# Fitting a minibinder to the ATPase of a polar amino acid transporter

How can a small protein cover a surface where oily side chains lie among charges and exposed backbone? Burying hydrocarbon is generally favorable, but a polar group that loses its water needs a new partner. This site, on the ATPase component of a bacterial ABC-type polar amino acid transport system, poses both problems together.

Target sequence: MSLEANLKVVDLKKKYKDSAAVNGVSFTVHKGDIVSIIGPSGAGKSSLLRNIIQIDKPDSGEVYIDNEPLFSNNLAISKEDFVKRKEKIGMIFQHFNLFHHKTALENIIEAPIIVKKQNKDEAIEEGLKLLDMVGLKDKRDSYPSELSGGQKQRVAIARALAMKPEVLLCDEPTSALDPELIGEVLTVLKGLAEEKMTMIIVSHEISFVRELSTNIAFMDKGKIIAMDNSENFFNNQNNERIKEFLSKIFHN

Starting minibinder, 65 residues in three helices: MTLEEIKDKLEELKDYIYENGLDTPLVLNAIESTEMAIEAFENDPDSKDKLMDAEDALLYLYMLR

All structures here are computed models, and all outcomes are predictions drawn from them rather than measurements. Each variant is compared with the baseline, the best design so far, and its substitutions carry forward only if it becomes the new baseline.

## Around target Phe99 and His95

Is predicted binding worse or better with L26F and Y60N? Far worse. In the starting design, binder Leu26 rests against target Phe99, Glu110, Ala111 and Ile114, while binder Tyr60 meets target Phe93, Asn97, Phe99 and Arg159. The variant enlarges one side chain and removes the other's ring, and it cannot be placed reliably on the target. Either substitution could be responsible.

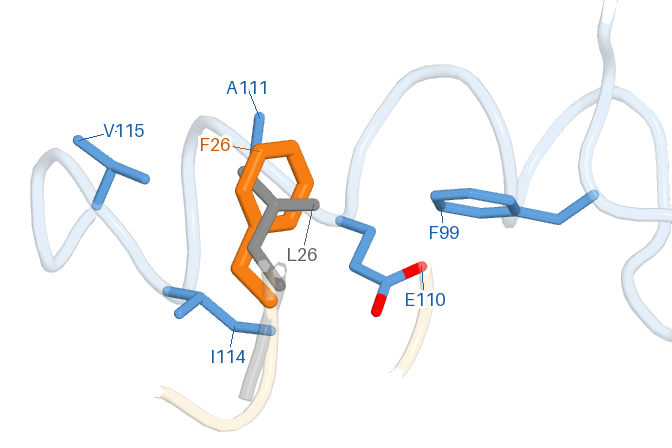
L26F laid onto the baseline's pose, with the old side chain gray, the new one orange, and target Phe99, Glu110, Ala111, Ile114 and Val115 blue. Here and below, any dashes link polar atoms that lie close in one sampled model; the text counts only contacts that most of the models share.

Is the binder predicted to bind better with D53Q? Yes, better. Binder Asp53, on helix 3, has no lasting target contact, whereas glutamine lies against target His95. The longer, neutral side chain probably reaches the ring more easily. Although binder Pro25 loses its contact with target Ile114, this variant becomes the baseline.

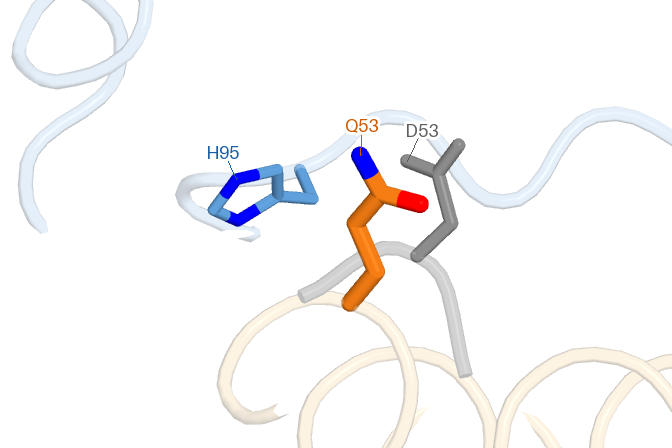
D53Q beside target His95.

How would N20K and E55G change the modeled interaction? They likely wouldn't change its strength. Binder Asn20 only grazes target Lys79, and lysine finds no steady partner. Glycine removes the salt bridge from binder Glu55 to target Arg50, but binder Pro25 regains target Ile114 and binder Met63 gains a backbone hydrogen bond to target Lys86. The bridge may be dispensable, or these gains may offset it.

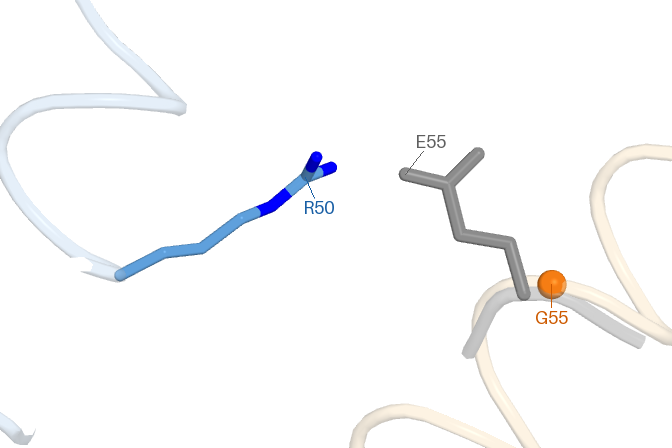
E55G beside target Arg50.

True or false: Y16R and L26F would boost predicted affinity. False; it goes down. Binder position 16 loses only a glancing touch on target Lys79. Binder Phe26 keeps leucine's partners and adds target Val115, but binder Asn29 comes off target Phe99. The bulkier ring may disturb neighboring packing, although its effect is not isolated.

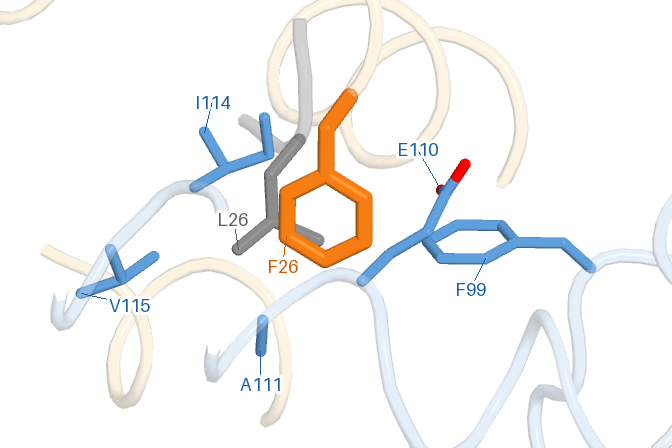
L26F among target Phe99, Glu110, Ala111, Ile114 and Val115.

## The target loop from Phe93 to Asn97

Is modeled binding worse or better with D56H and Y60N? Far worse. Binder Asp56 hydrogen-bonds to the backbone of target Gln94 and His95, and binder Tyr60 lies against target Phe93, Phe99 and Arg159. With both replaced, no dependable pose emerges. Both variants containing Y60N behave this way, which suggests that the ring matters, though neither tests it alone.

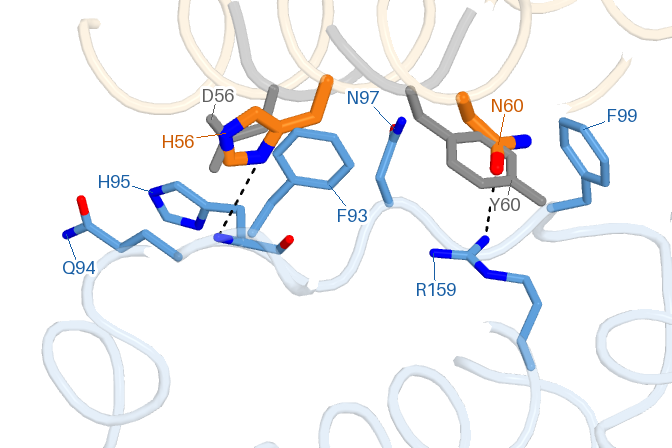
D56H and Y60N with target Phe93, Gln94, His95, Asn97, Phe99 and Arg159.

Does the model bind the target better with T24Y and D56Y? No, the prediction is about the same. Binder Tyr56 gives up aspartate's bonds to the loop backbone, but it still lies along the loop and hydrogen-bonds to target Arg50 and Gln94. Meanwhile, binder position 24 loses target Ile114, and binder Glu55 loses its salt bridge. Gains and losses plausibly cancel, and the baseline stands.

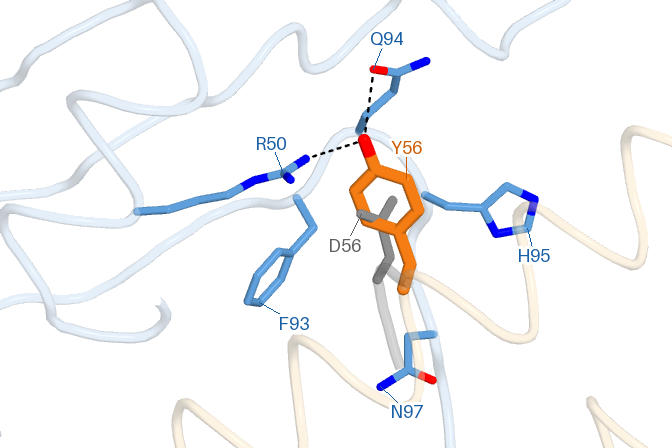
D56Y with target Arg50, Phe93, Gln94, His95 and Asn97.

How would M52K and L59I change the interaction? They are predicted to strengthen it greatly. Binder Met52 touches only target His95, while lysine also reaches target Gln94 and forms a salt bridge with Asp171. Binder Ile59 keeps leucine's contacts with target Arg50, Ile55 and Phe93 and adds Met91. Charge pairing and a closer hydrophobic fit may both contribute, and both substitutions enter the baseline.

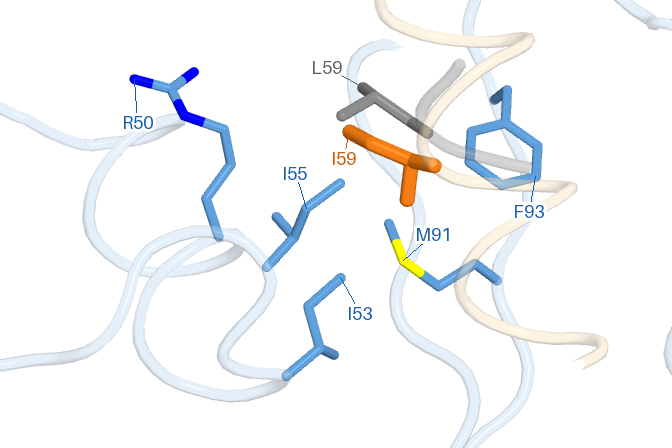
L59I among target Arg50, Ile53, Ile55, Met91 and Phe93.

## Target Ile53 to Ile55 and the wider hydrophobic surface

True or false: M1R and Y62E would raise computed affinity. False; it falls sharply. Binder Tyr62 lies against target Ile53, Gln54, Ile55 and Lys86 and hydrogen-bonds to the backbone of the first two. Glutamate retains only a bond from its own backbone to target Lys86. Binder position 1 also leaves target Arg50, pairing instead with the binder's own Asp56. Losing the tyrosine seems the larger cost.

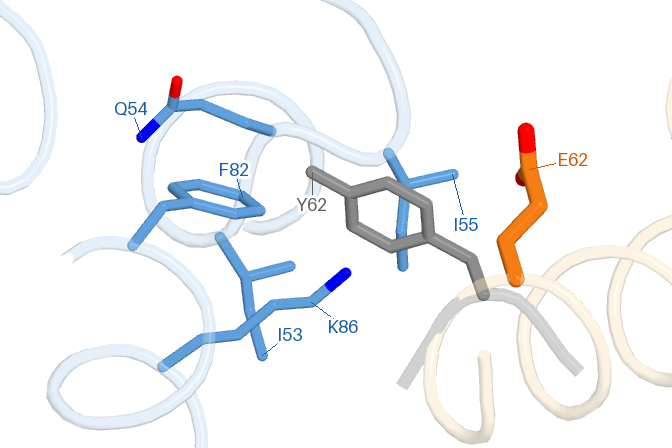
Y62E with target Ile53, Gln54, Ile55, Phe82 and Lys86.

Is predicted binding worse or better with Q53S and Y60W? Neither; it is essentially unchanged. Binder Ser53 still touches target His95. Binder Trp60 keeps target Phe93 and Arg159 and adds Asn97 and Phe99, while binder Ala30 loses target Phe99. A larger aromatic ring appears to be tolerated, but the pair offers no advantage and is not kept.

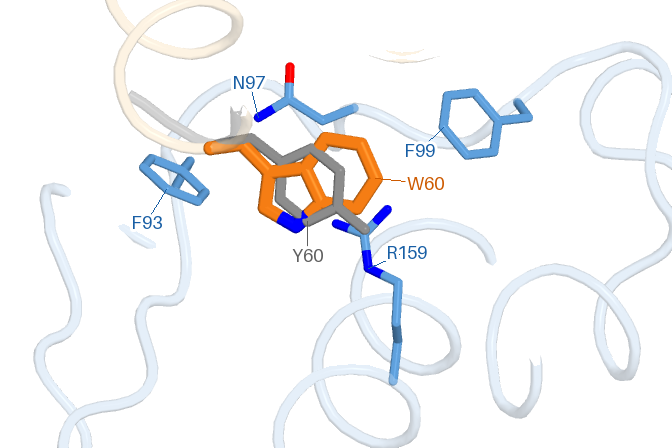
Y60W with target Phe93, Asn97, Phe99 and Arg159.

Is the binder expected to bind better with L26V and L64F? No, worse. The shorter binder Val26 no longer reaches target Ala111. Binder Phe64 settles against target Ala111 and Val115, which leucine only brushes, yet binder Tyr62 loses its hydrogen bonds to the target backbone. Added contact in one place may be unsettling more valuable contacts elsewhere.

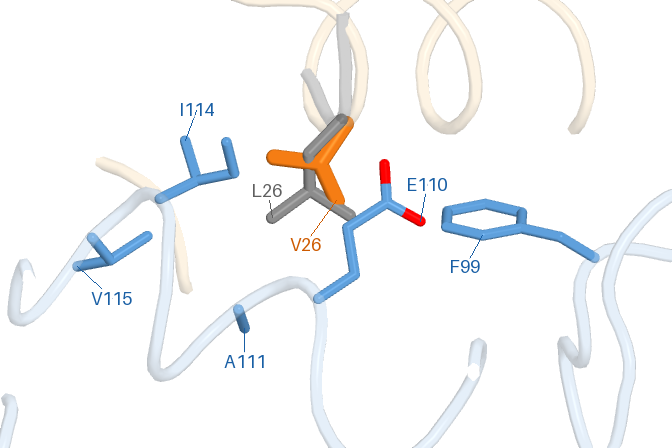
L26V among target Phe99, Glu110, Ala111, Ile114 and Val115.

How would D56R and Y62E change the modeled interaction? They would weaken it greatly. Binder Arg56 hydrogen-bonds to target His95 but lacks aspartate's bonds to the loop backbone, and binder Glu62 touches only target Ile55. The binder shifts, and its Leu26 leaves target Phe99. A second large loss with Y62E points toward the tyrosine, leaving arginine's share uncertain.

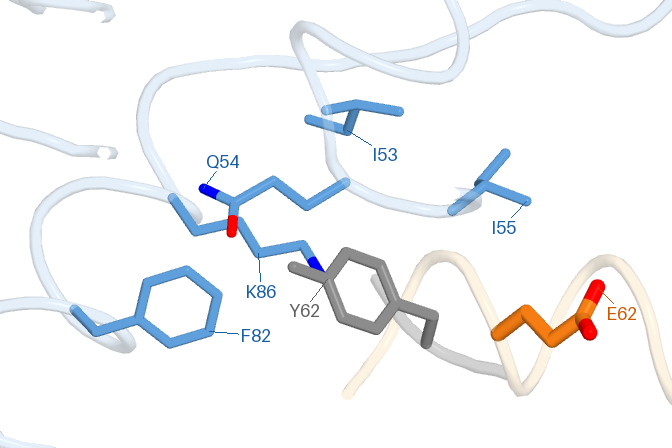
Y62E beside target Ile53, Gln54, Ile55, Phe82 and Lys86.

True or false: E55K and M63S would boost predicted affinity. False; it drops steeply. In the baseline, binder Glu55 pairs with target Arg50, and binder Met63 nestles against target Ile53, Lys86 and Ile89. The variant has no trustworthy pose to inspect. Lysine could repel the arginine, and serine is probably too small and polar to fill methionine's place.

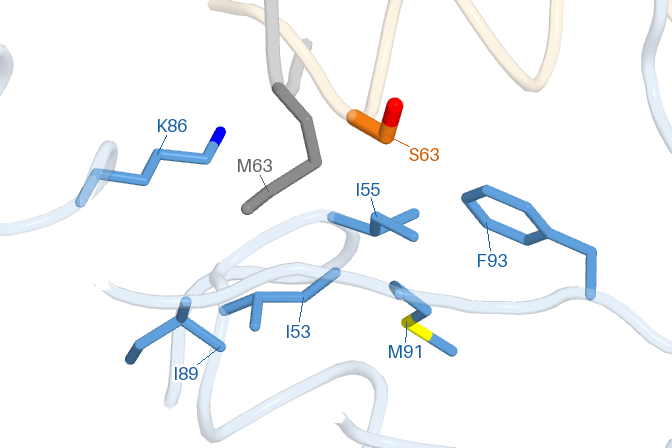
M63S with target Ile53, Ile55, Lys86, Ile89, Met91 and Phe93.

Is computed binding worse or better with L26Q and D56E? Worse. Binder Gln26 loses target Phe99, consistent with a polar amide being a poor substitute for leucine. Binder Glu56 preserves the hydrogen bonds to the backbone of target Gln94 and His95, but its own backbone no longer bonds to target Asn97. Either loss could account for the decline.

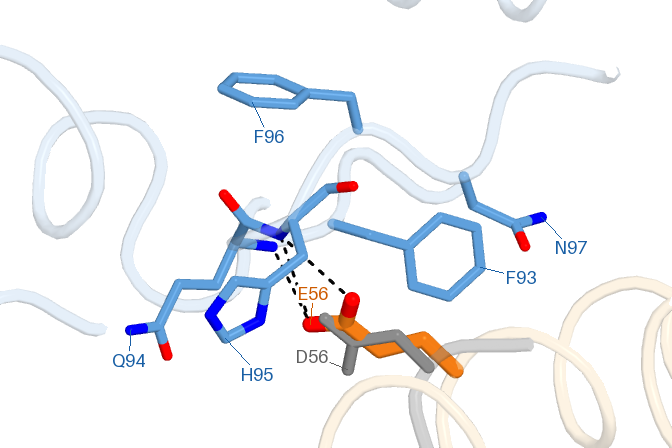
D56E along target Phe93, Gln94, His95, Phe96 and Asn97.

## Along binder helix 3 and its tail

Is the binder predicted to bind better with Y16V and R65I? Yes, better. Binder Arg65 holds a positive charge near target Lys86, whereas isoleucine is neutral and lightly touches target Val83 and Lys86. Neither side chain at binder position 16 has a steady target contact. Relief of repulsion is the likeliest explanation, although an indirect effect of valine is possible. Both substitutions join the baseline.

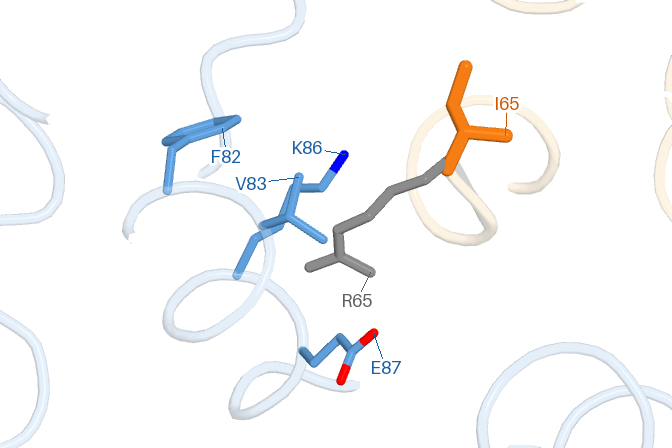
R65I near target Phe82, Val83, Lys86 and Glu87.

How would K52Y and L64F change the predicted interaction? They would weaken it. Binder Tyr52 keeps none of lysine's contacts, including the salt bridge to target Asp171. The binder adopts a different pose, with its Phe64 against target Gln54, Ile55 and Phe82 rather than near Ala111 and Val115. The missing charge pair may matter, but L64F also appears in an earlier weaker variant.

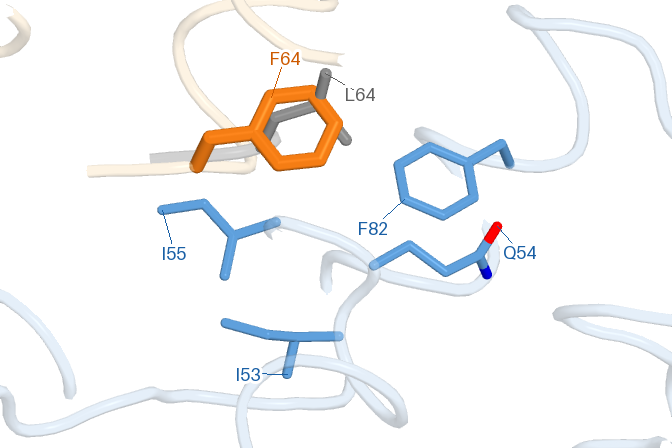
L64F with target Ile53, Gln54, Ile55 and Phe82, with the old binder laid onto the new pose.

True or false: E55P would increase expected affinity. False; it goes far down. The salt bridge from binder Glu55 to target Arg50 disappears, and the binder sits differently. Earlier variants lose that bridge at no net cost, so it is unlikely to be the whole cause. Proline lacks the backbone hydrogen that a helix uses, and it probably distorts helix 3.

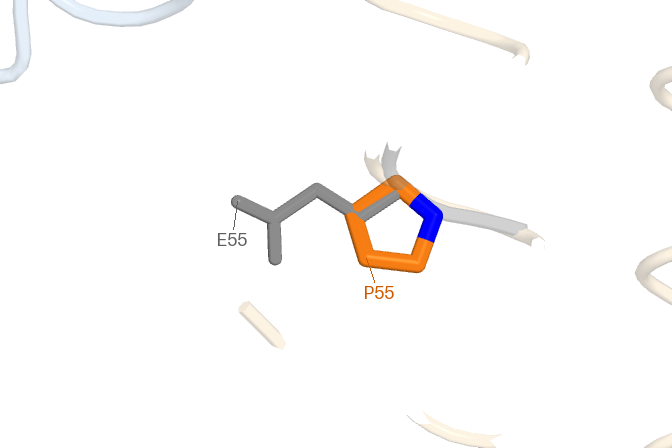
E55P, with the old binder laid onto the new pose and no target residue close enough to draw.

Is predicted binding worse or better with D49Y? Far worse. Binder Asp49 hydrogen-bonds to target His95, while tyrosine makes no lasting contact, and binder Lys52 also slips off target Gln94. A small polar side chain may help seat this part of the helix, though the contacts do not fully explain so large a loss.

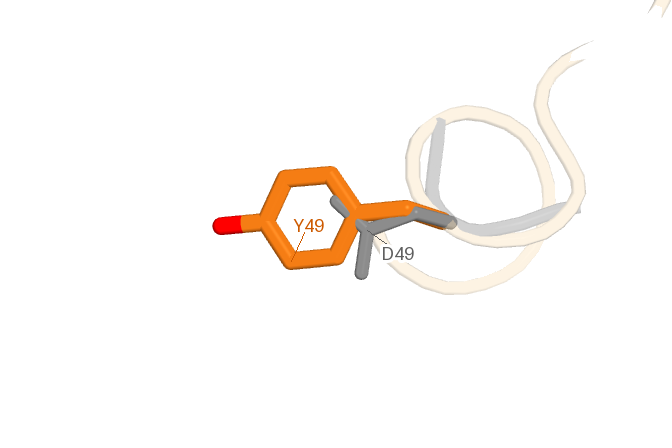
D49Y, with the old binder superimposed on the new pose and no target residue within drawing range.

Does the binder bind better in the model with D56I? No, worse. Isoleucine's side chain cannot make aspartate's hydrogen bonds to the backbone of target Gln94 and His95. The binder takes another pose, with its Ile56 against target Glu80. Since the tolerated tyrosine also hydrogen-bonds to this loop, polar contact here probably helps position the binder.

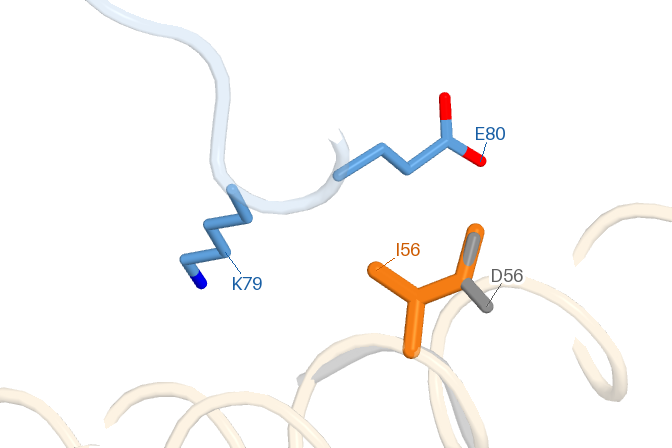
D56I near target Lys79 and Glu80, with the old binder laid onto the new pose.

## The interface as a whole

The best design combines Y16V, M52K, D53Q, L59I and R65I. It is predicted to bind far better than the start, and its interface is modeled with confidence.

Its sequence: MTLEEIKDKLEELKDVIYENGLDTPLVLNAIESTEMAIEAFENDPDSKDKLKQAEDALIYLYMLI

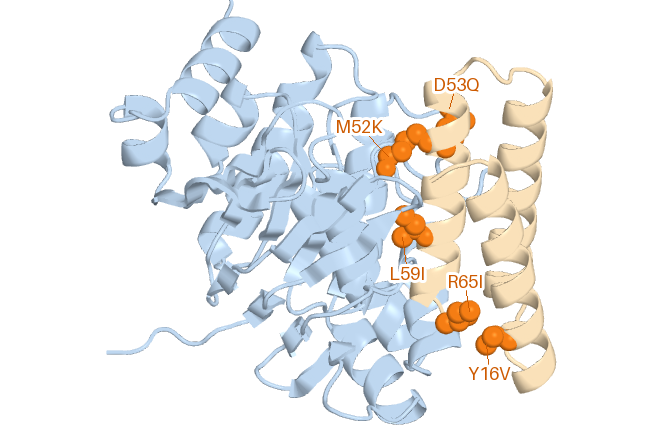
The whole final complex, with the target pale blue, the binder pale orange and side chains that differ from the start as orange spheres.

The predictions favor an unbroken helix 3 with a polar stretch followed by a hydrophobic one. In the polar stretch, binder Asp49 hydrogen-bonds to target His95, and a neutral glutamine, or perhaps serine, at binder position 53 rests against the same residue. Binder Lys52 pairs with target Asp171. Binder position 56 suits a hydrogen-bonding side chain that fits the loop, with aspartate retained and tyrosine apparently tolerated.

In the hydrophobic stretch, the models favor binder Ile59 against target Met91 and Phe93, an aromatic ring at binder position 60, binder Tyr62 along target Ile53 to Ile55, and binder Met63 reaching target Ile89. On helix 2, binder Leu26 covers target Phe99 and Ile114, and variants with a larger, smaller or polar replacement all fare worse. Many of these preferences come from paired substitutions and remain inferences.

The predictions argue against proline within helix 3, tyrosine at binder position 49 and isoleucine at 56. Less directly, they disfavor removing the rings at binder positions 60 and 62, placing phenylalanine at 64, or leaving a positive side chain at the binder's tail beside target Lys86.